Target, a bacterial carrier domain-containing protein: MTNEQILALIKEAFVFAIPEQALAVEALTIDRTLGEVGVSSIIALEMAGYIENKLSVQFADDELAQISTIKGFINLIRQHTNVIA

Starting design, a 93-residue minibinder: SRRRRLLRLIKRRIRRMVRRQIREELEEEGIDVDDIEVDEELDEEELDKAAARFLEELEEAEDGEFDALAMFARLRPAAAPVARVTLRRRRRR

Co-folded model of the target and the binder:
């Protein structure tokens, strides 16, 4: 998957996790932290679960613990999809 | 229900973590996990309690930044009472 495709998936997960803030999804850029865009621990749990289901991958808890930015989340997803592909 | 979905996601992660911890402990003892049958018994009542407690902690902390380290530090001790493990040699024909 490309970075653009992965970012689109992260945006889908964001809208799934907090649909009441769907208009804020356009603020999700690679340079932002998850906290800056309003992603709490609970929202991150939902987003990770959505992406795991969509891609049939499993993120380890310590991998999730190390991300703090949208770029970091993209890199994590890329690692799991490159191995499968 | 969002709460029910969250509890299901948390329990899924607890199950993964318990399985991973068991494998790591067996490997540290020099046991080849491919040569044995690991029979973990998950106490569903304790799993439900651990997931509910974890969700309450996340809800109390949600007002701030994403704190992945604190989240996963709380998940590990919550899972400790969930599993019983039985080891058996794999049966061969």
């Amino acid at each position: 998957m490309t970075n653009e495709q992965i970012l689109a998936l992260i945006k889908e997960a964001f809208v799934f996790a907090i649909p009441e803030q769907a208009l804020a999804v356009e603020a999700l850029t690679i340079d932002r932290t998850l906290g800056e865009v309003g992603v709490s621990s609970i929202i991150a749990l939902e987003m990770a679960g959505y992406i795991e289901n969509k891609l049939s991958v499993q993120f380890a808890d310590d991998e999730l613990a190390q991300i703090s930015t949208i770029k970091g989340f993209i890199n994590l997803i890329r690692q799991h999809t490159n191995v499968i592909a | 229900s969002r709460r029910r979905r969250l509890l299901r996601l948390i329990k899924r992660r607890i199950r993964r973590m318990v399985r991973r911890q068991i494998r790591e402990e067996l490997e540290e003892e020099g046991i080849d996990v491919d040569d044995i049958e690991v029979d973990e018994e998950l106490d569903e009542e304790e799993l439900d309690k651990a997931a509910a407690r974890f969700l309450e902690e996340l809800e109390e902390a949600e007002d701030g930044e994403f704190d992945a380290l604190a989240m996963f530090a709380r998940l590990r001790p919550a899972a400790a009472p969930v599993a019983r493990v039985t080891l058996r040699r794999r049966r061969r024909r």

The target site is mostly helical. It combines hydrophobic side chains (L34, I42, L45, L64) with acidic ones (E46, E52, D61). All structures and binding outcomes here are computed, not measured. Each step makes swaps in the reference, the best binder so far.

## Step 1

Binder R5 touches target F16 and E46, L9 touches L45 and E46, and R13 salt-bridges E52 and D61. Is R5→D + L9→D + R13→K harmful or helpful?

Result: Very harmful, by prediction. No reliable bound arrangement emerges, plausibly because two new carboxylates face an acidic surface.

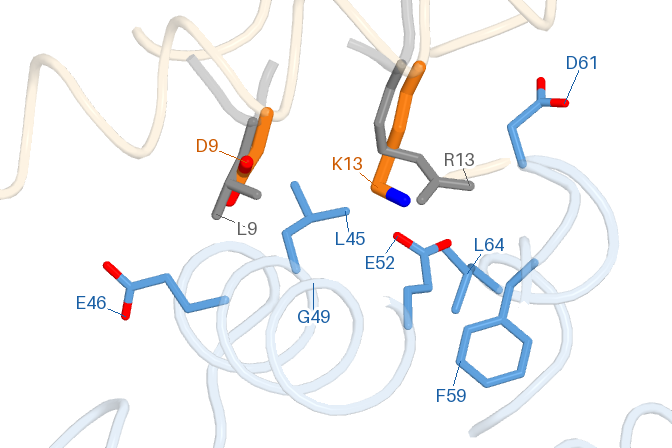
R13→K and L9→D near target L45, E46, E52 and D61, with old side chains gray, new ones orange and target residues blue. Throughout, dashed lines are the polar contacts of just the one model drawn; a bond that most other predictions lack is treated as absent in the text.

## Step 2

Binder L9 meets target L45 and E46, F66 meets L34, S41 and A44, and F72 meets D61, L64 and A65. Say we make L9→V + F66→M + F72→H. Gain, loss, or no real change?

Result: A predicted loss. V9 touches target L45 and G49, M66 disengages, and H72 keeps only D61. Reduced hydrophobic packing is a likely cause.

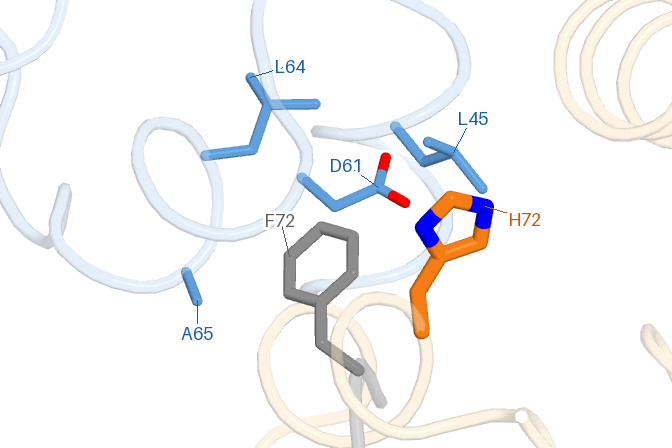
F72→H near target D61, L64 and A65.

## Step 3

Binder loop residue F66 rests against target L34, S41 and A44, while L69 in helix 3 has no stable partner. What happens with F66→Y + L69→Q?

Result: Predicted binding improves, making this the reference. Y66 hydrogen-bonds to the target's I67 backbone, and Q69 meets target A65. Either could explain the gain.

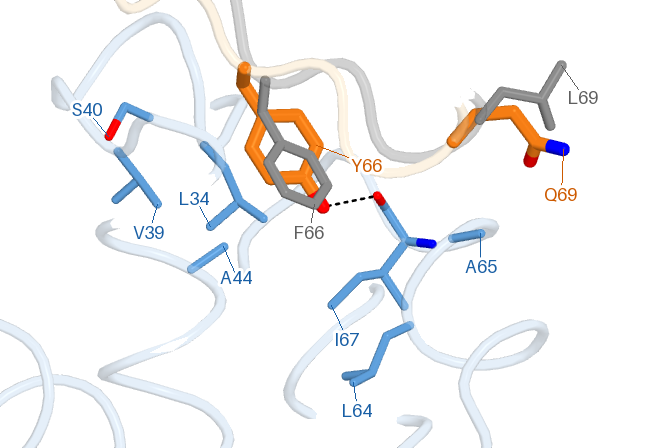
F66→Y and L69→Q near target L34, A65 and I67.

## Step 4

Binder R12 makes polar contacts with target G49, E52 and N53, and Q69 touches A65. Is R12→T + Q69→I harmful or helpful?

Result: Harmful, the prediction suggests. I69 keeps target A65, but T12 loses its partners. Short, neutral threonine probably cannot replace arginine's reach and charge.

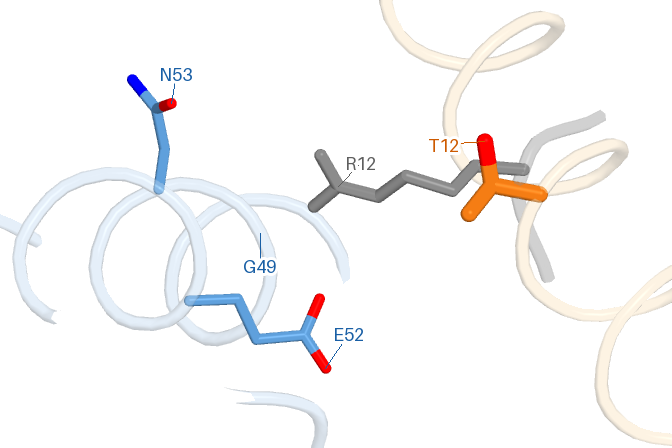
R12→T near target G49, E52 and N53.

## Step 5

Binder Y66 nestles among target L34, V39 and A44, and M71 touches S41. Does Y66→R + M71→Y bring gain, loss, or no real change?

Result: A computed loss. Y71 retains target S41, while R66 only grazes G35. A charge probably suits this hydrophobic patch poorly.

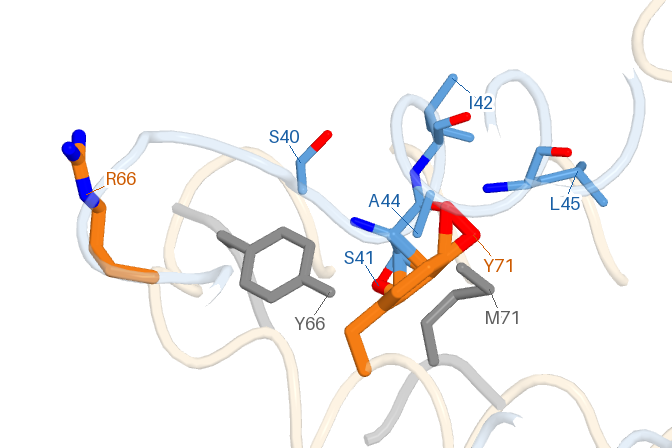
Y66→R and M71→Y near target S41 and A44, with the old binder overlaid on the new pose.

## Step 6

Binder Q69 and F72 share target A65, and F72 also covers D61 and L64. What happens with Q69→V + F72→Y?

Result: Predicted binding weakens. V69 hardly reaches target A65, and Y72 trades L64 for D62. Either shift could loosen helix 3.

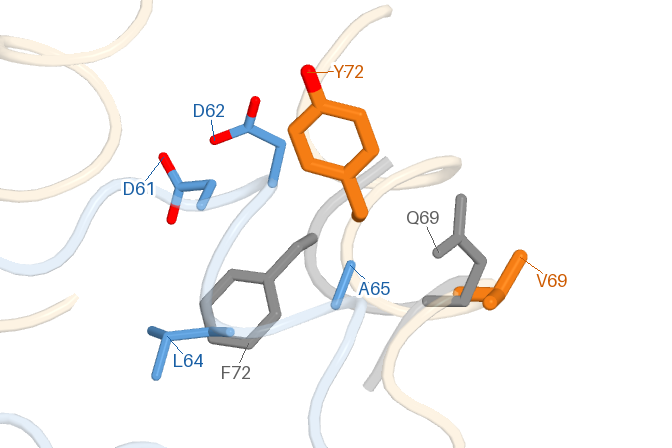
Q69→V and F72→Y near target D61, D62, L64 and A65.

## Step 7

Binder R12 bonds with target G49, E52 and N53, while Y66 contacts L34, V39, A44 and I67. Is R12→K + Y66→W harmful or helpful?

Result: Harmful, as modelled. W66 keeps most contacts, but K12 holds none, suggesting that positive charge alone cannot replace arginine's branched hydrogen-bonding group.

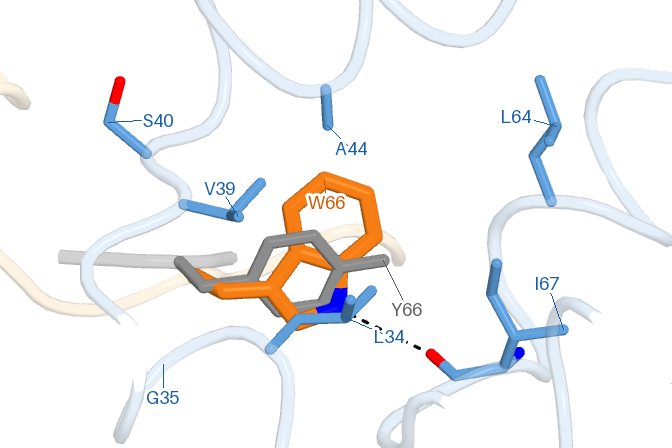
Y66→W near target L34, A44 and I67.

## Step 8

Binder R16 contacts target E52 and Q58, and F72 covers D61, L64 and A65. Say we introduce R16→K + F72→M. Gain, loss, or no real change?

Result: A large predicted loss. K16 drops the salt bridge to target E52, and M72 loses L64. Both may contribute.

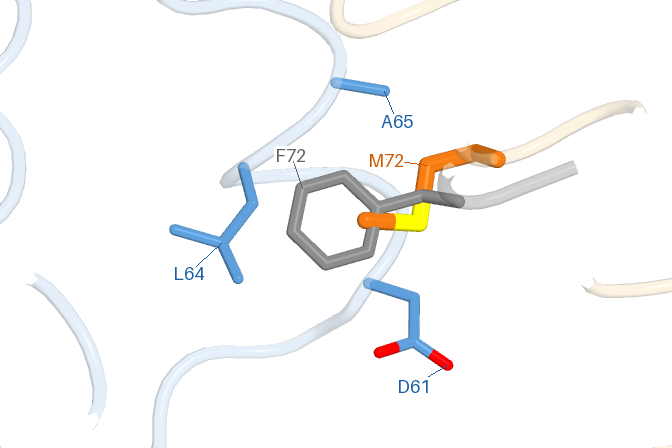
F72→M near target D61, L64 and A65.

## Step 9

Binder L42 has no stable partner, E65 skims target S40 and S41, and F72 covers D61, L64 and A65. What happens with L42→M + E65→R + F72→Y?

Result: Modelled binding weakens. These positions keep their contacts, though binder L75 leaves target D61. The tyrosine, shared with step 6, is a suspect.

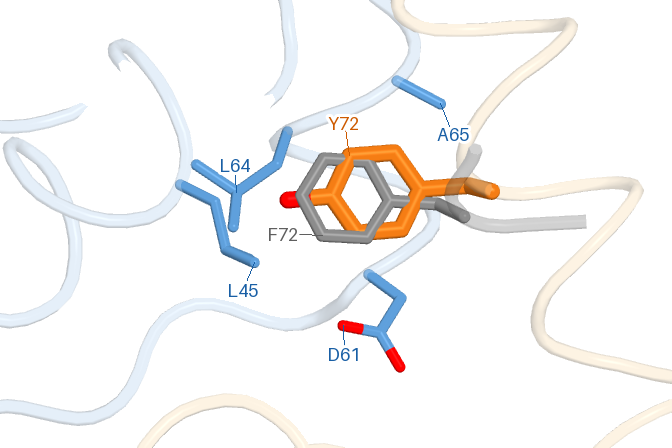
F72→Y near target D61, L64 and A65.

## Step 10

Binder R23 makes no lasting contact, while Y66 hydrogen-bonds to the target's I67 backbone. Is R23→K + Y66→F harmful or helpful?

Result: Neither, by prediction, so the reference stays. F66 loses that bond but retains target L34, V39 and A44. The ring seems to matter more than the hydroxyl.

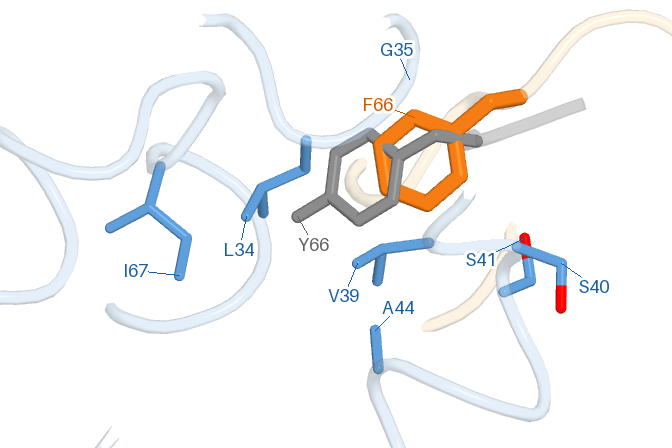
Y66→F near target L34, V39, A44 and I67.

## Step 11

Binder E65 skims target S40 and S41, and D67's backbone hydrogen-bonds to S41. Does E65→D + D67→E bring gain, loss, or no real change?

Result: A predicted loss. Both positions disengage, and binder Y66 loses target V39. With charge unchanged, side-chain length may be altering the loop's shape.

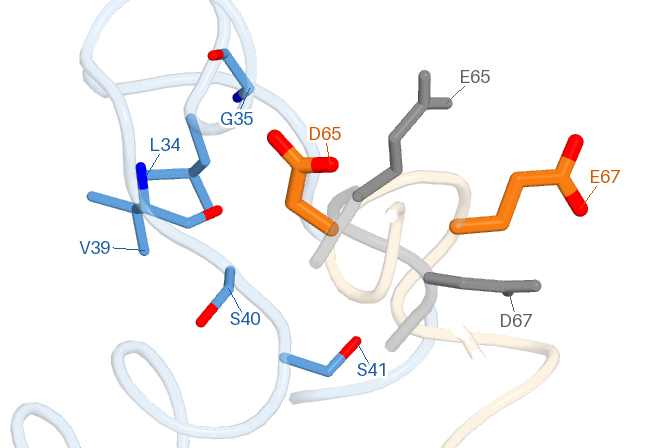
E65→D and D67→E near target V39, S40 and S41.

## Step 12

Binder D35 has no stable partner, E65 skims target S40 and S41, and A68 grazes S41, L64 and A65. What happens with D35→G + E65→R + A68→G?

Result: Predicted binding improves, and all three swaps enter the reference. R65 meets target G35, while binder R16 gains a hydrogen bond to Q58 and L55 reaches I42. A more positive binder may suit this acidic target, although R65 also appeared in step 9's loss.

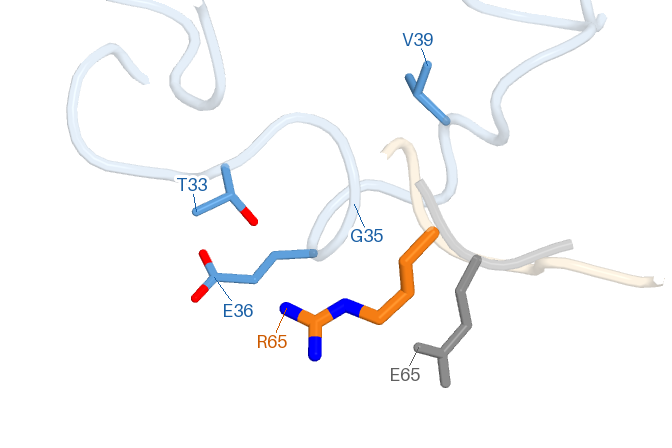
E65→R near target G35, E36 and V39.

## Step 13

Binder L6 lies against target I42 and E46, while F54 and E59 in helix 2 brush L45 and I42, respectively. Is L6→A + F54→W + E59→L harmful or helpful?

Result: Very harmful, as computed. A6 and L59 make only glancing contact, and W54 nothing stable. Shrinking L6 probably sacrifices useful packing.

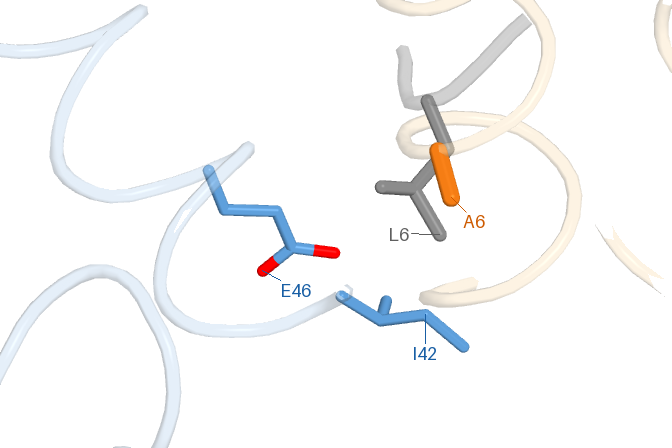
L6→A near target I42 and E46.

## Step 14

Binder L9 now touches target G49, and L75 touches D61. Say we make L9→A + L75→R. Gain, loss, or no real change?

Result: A large predicted loss. A9 meets target L45, but R75 disengages and binder R65 loses target G35. Either leucine may help seat the wider interface.

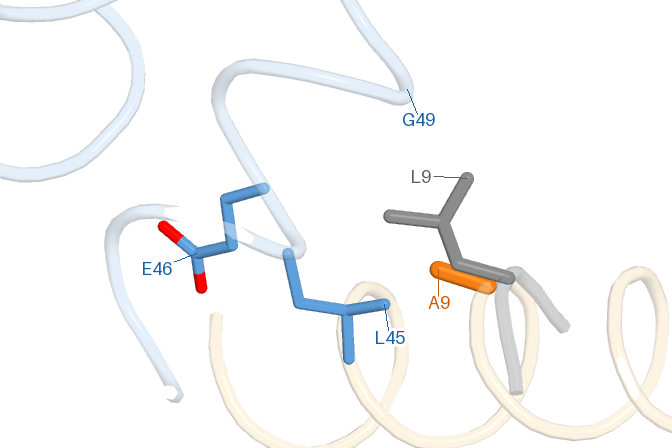
L9→A near target L45, E46 and G49.

## Step 15

Binder I10 touches target L45, while P77 in helix 3 makes no lasting contact. What happens with I10→F + P77→A?

Result: Predicted binding improves, giving a new reference. F10 spans target I42 and L45, and binder F54 settles against L45. The ring probably fills space better, though removing proline could also steady helix 3.

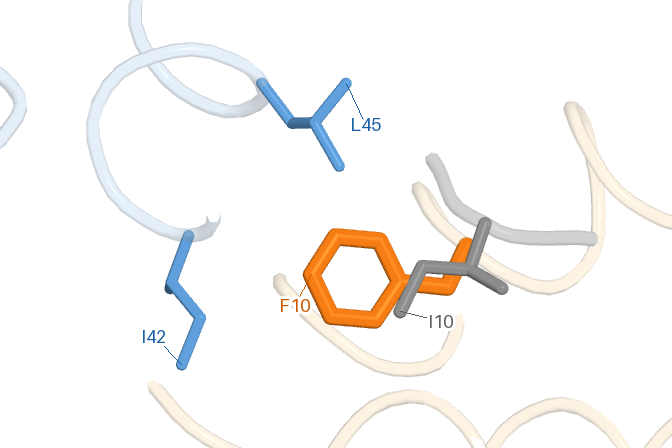
I10→F near target I42 and L45.

## Step 16

Binder F10 covers target I42 and L45, and G64 skims V39 and S40. Is F10→D + G64→P harmful or helpful?

Result: Very harmful, by prediction. D10 disengages, and binder R2 and R5 lose their salt bridges to target E46. Charge on a hydrophobic patch is a likely cause, and proline may also strain the loop.

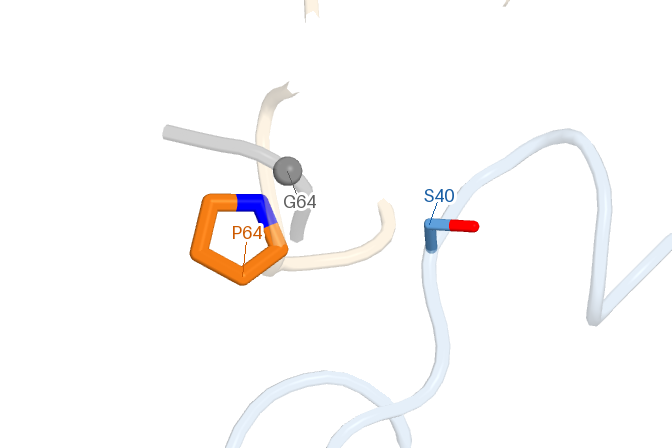
G64→P near target S40.

## Step 17

Binder L55 rests on target I42, and D67 now only brushes S41. Does L55→F + D67→H bring gain, loss, or no real change?

Result: No real predicted change, so the reference stays. F55 keeps target I42 and H67's backbone bonds to S41, perhaps offsetting packing lost elsewhere.

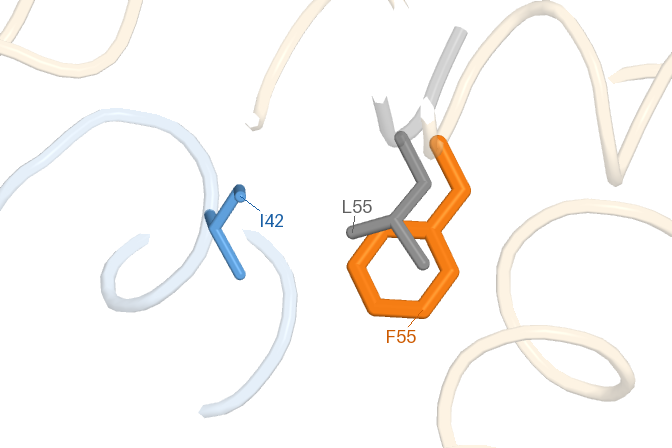
L55→F near target I42.

## Step 18

Binder R13 bridges target E52 and D61 and bonds to F59's backbone, while R65 touches target G35. What happens with R13→A + R65→N?

Result: Predicted binding becomes much weaker. Both new residues only graze the target, and binder R16 switches from E52 to D61. Losing R13's polar network is probably the main cost.

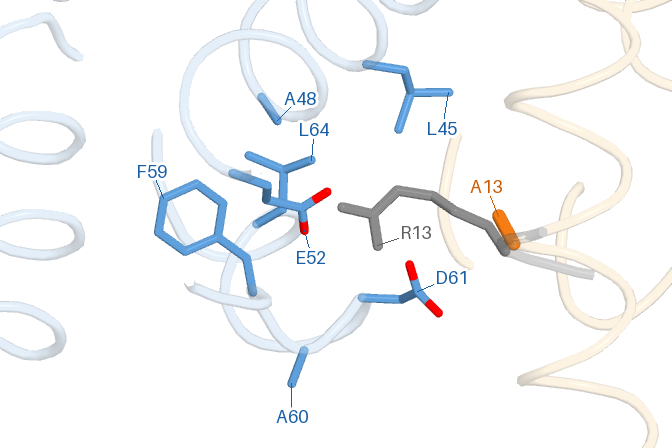
R13→A near target E52, F59 and D61.

## What this target wants

The best design comes from step 15 and carries I10→F + D35→G + E65→R + F66→Y + A68→G + L69→Q + P77→A. It has a confidently modelled interface and is predicted to bind far better than the start.

Final design: SRRRRLLRLFKRRIRRMVRRQIREELEEEGIDVDGIEVDEELDEEELDKAAARFLEELEEAEDGRYDGQAMFARLRAAAAPVARVTLRRRRRR

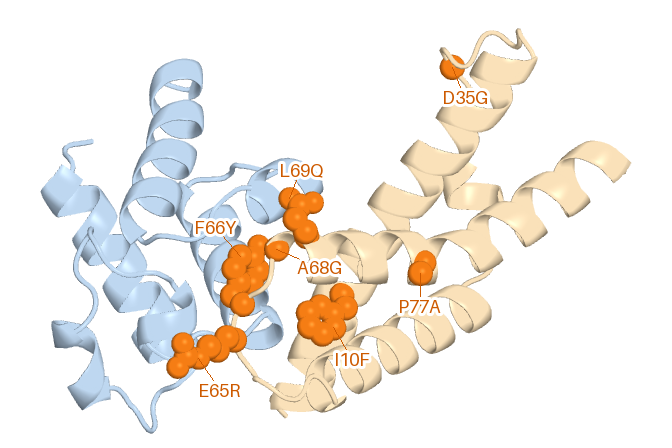
The final complex, with the target pale blue, the binder pale orange and side chains that differ from the start as orange spheres.

The predictions favor a first helix that offers both charge and hydrophobic bulk. Binder R2 and R5 pair with target E46, while R12, R13 and R16 gather around target E52, with R13 also reaching D61. Alongside them, binder L6, L9 and F10 cover target I42 and L45, supported by F54, L55 and L58 from helix 2.

They also favor an aromatic ring at binder position 66 against target L34 and A44, where tyrosine and phenylalanine fare similarly. In helix 3, binder Q69, F72 and L75 suit the target surface from D61 to A65.

Because swaps always came in groups, individual roles remain inferences. The predictions argue against acids at the contact positions of helix 1, lysine or short residues replacing its interface arginines, smaller side chains at 6 and 9, nonaromatic residues at 66, and histidine, methionine or tyrosine at 72.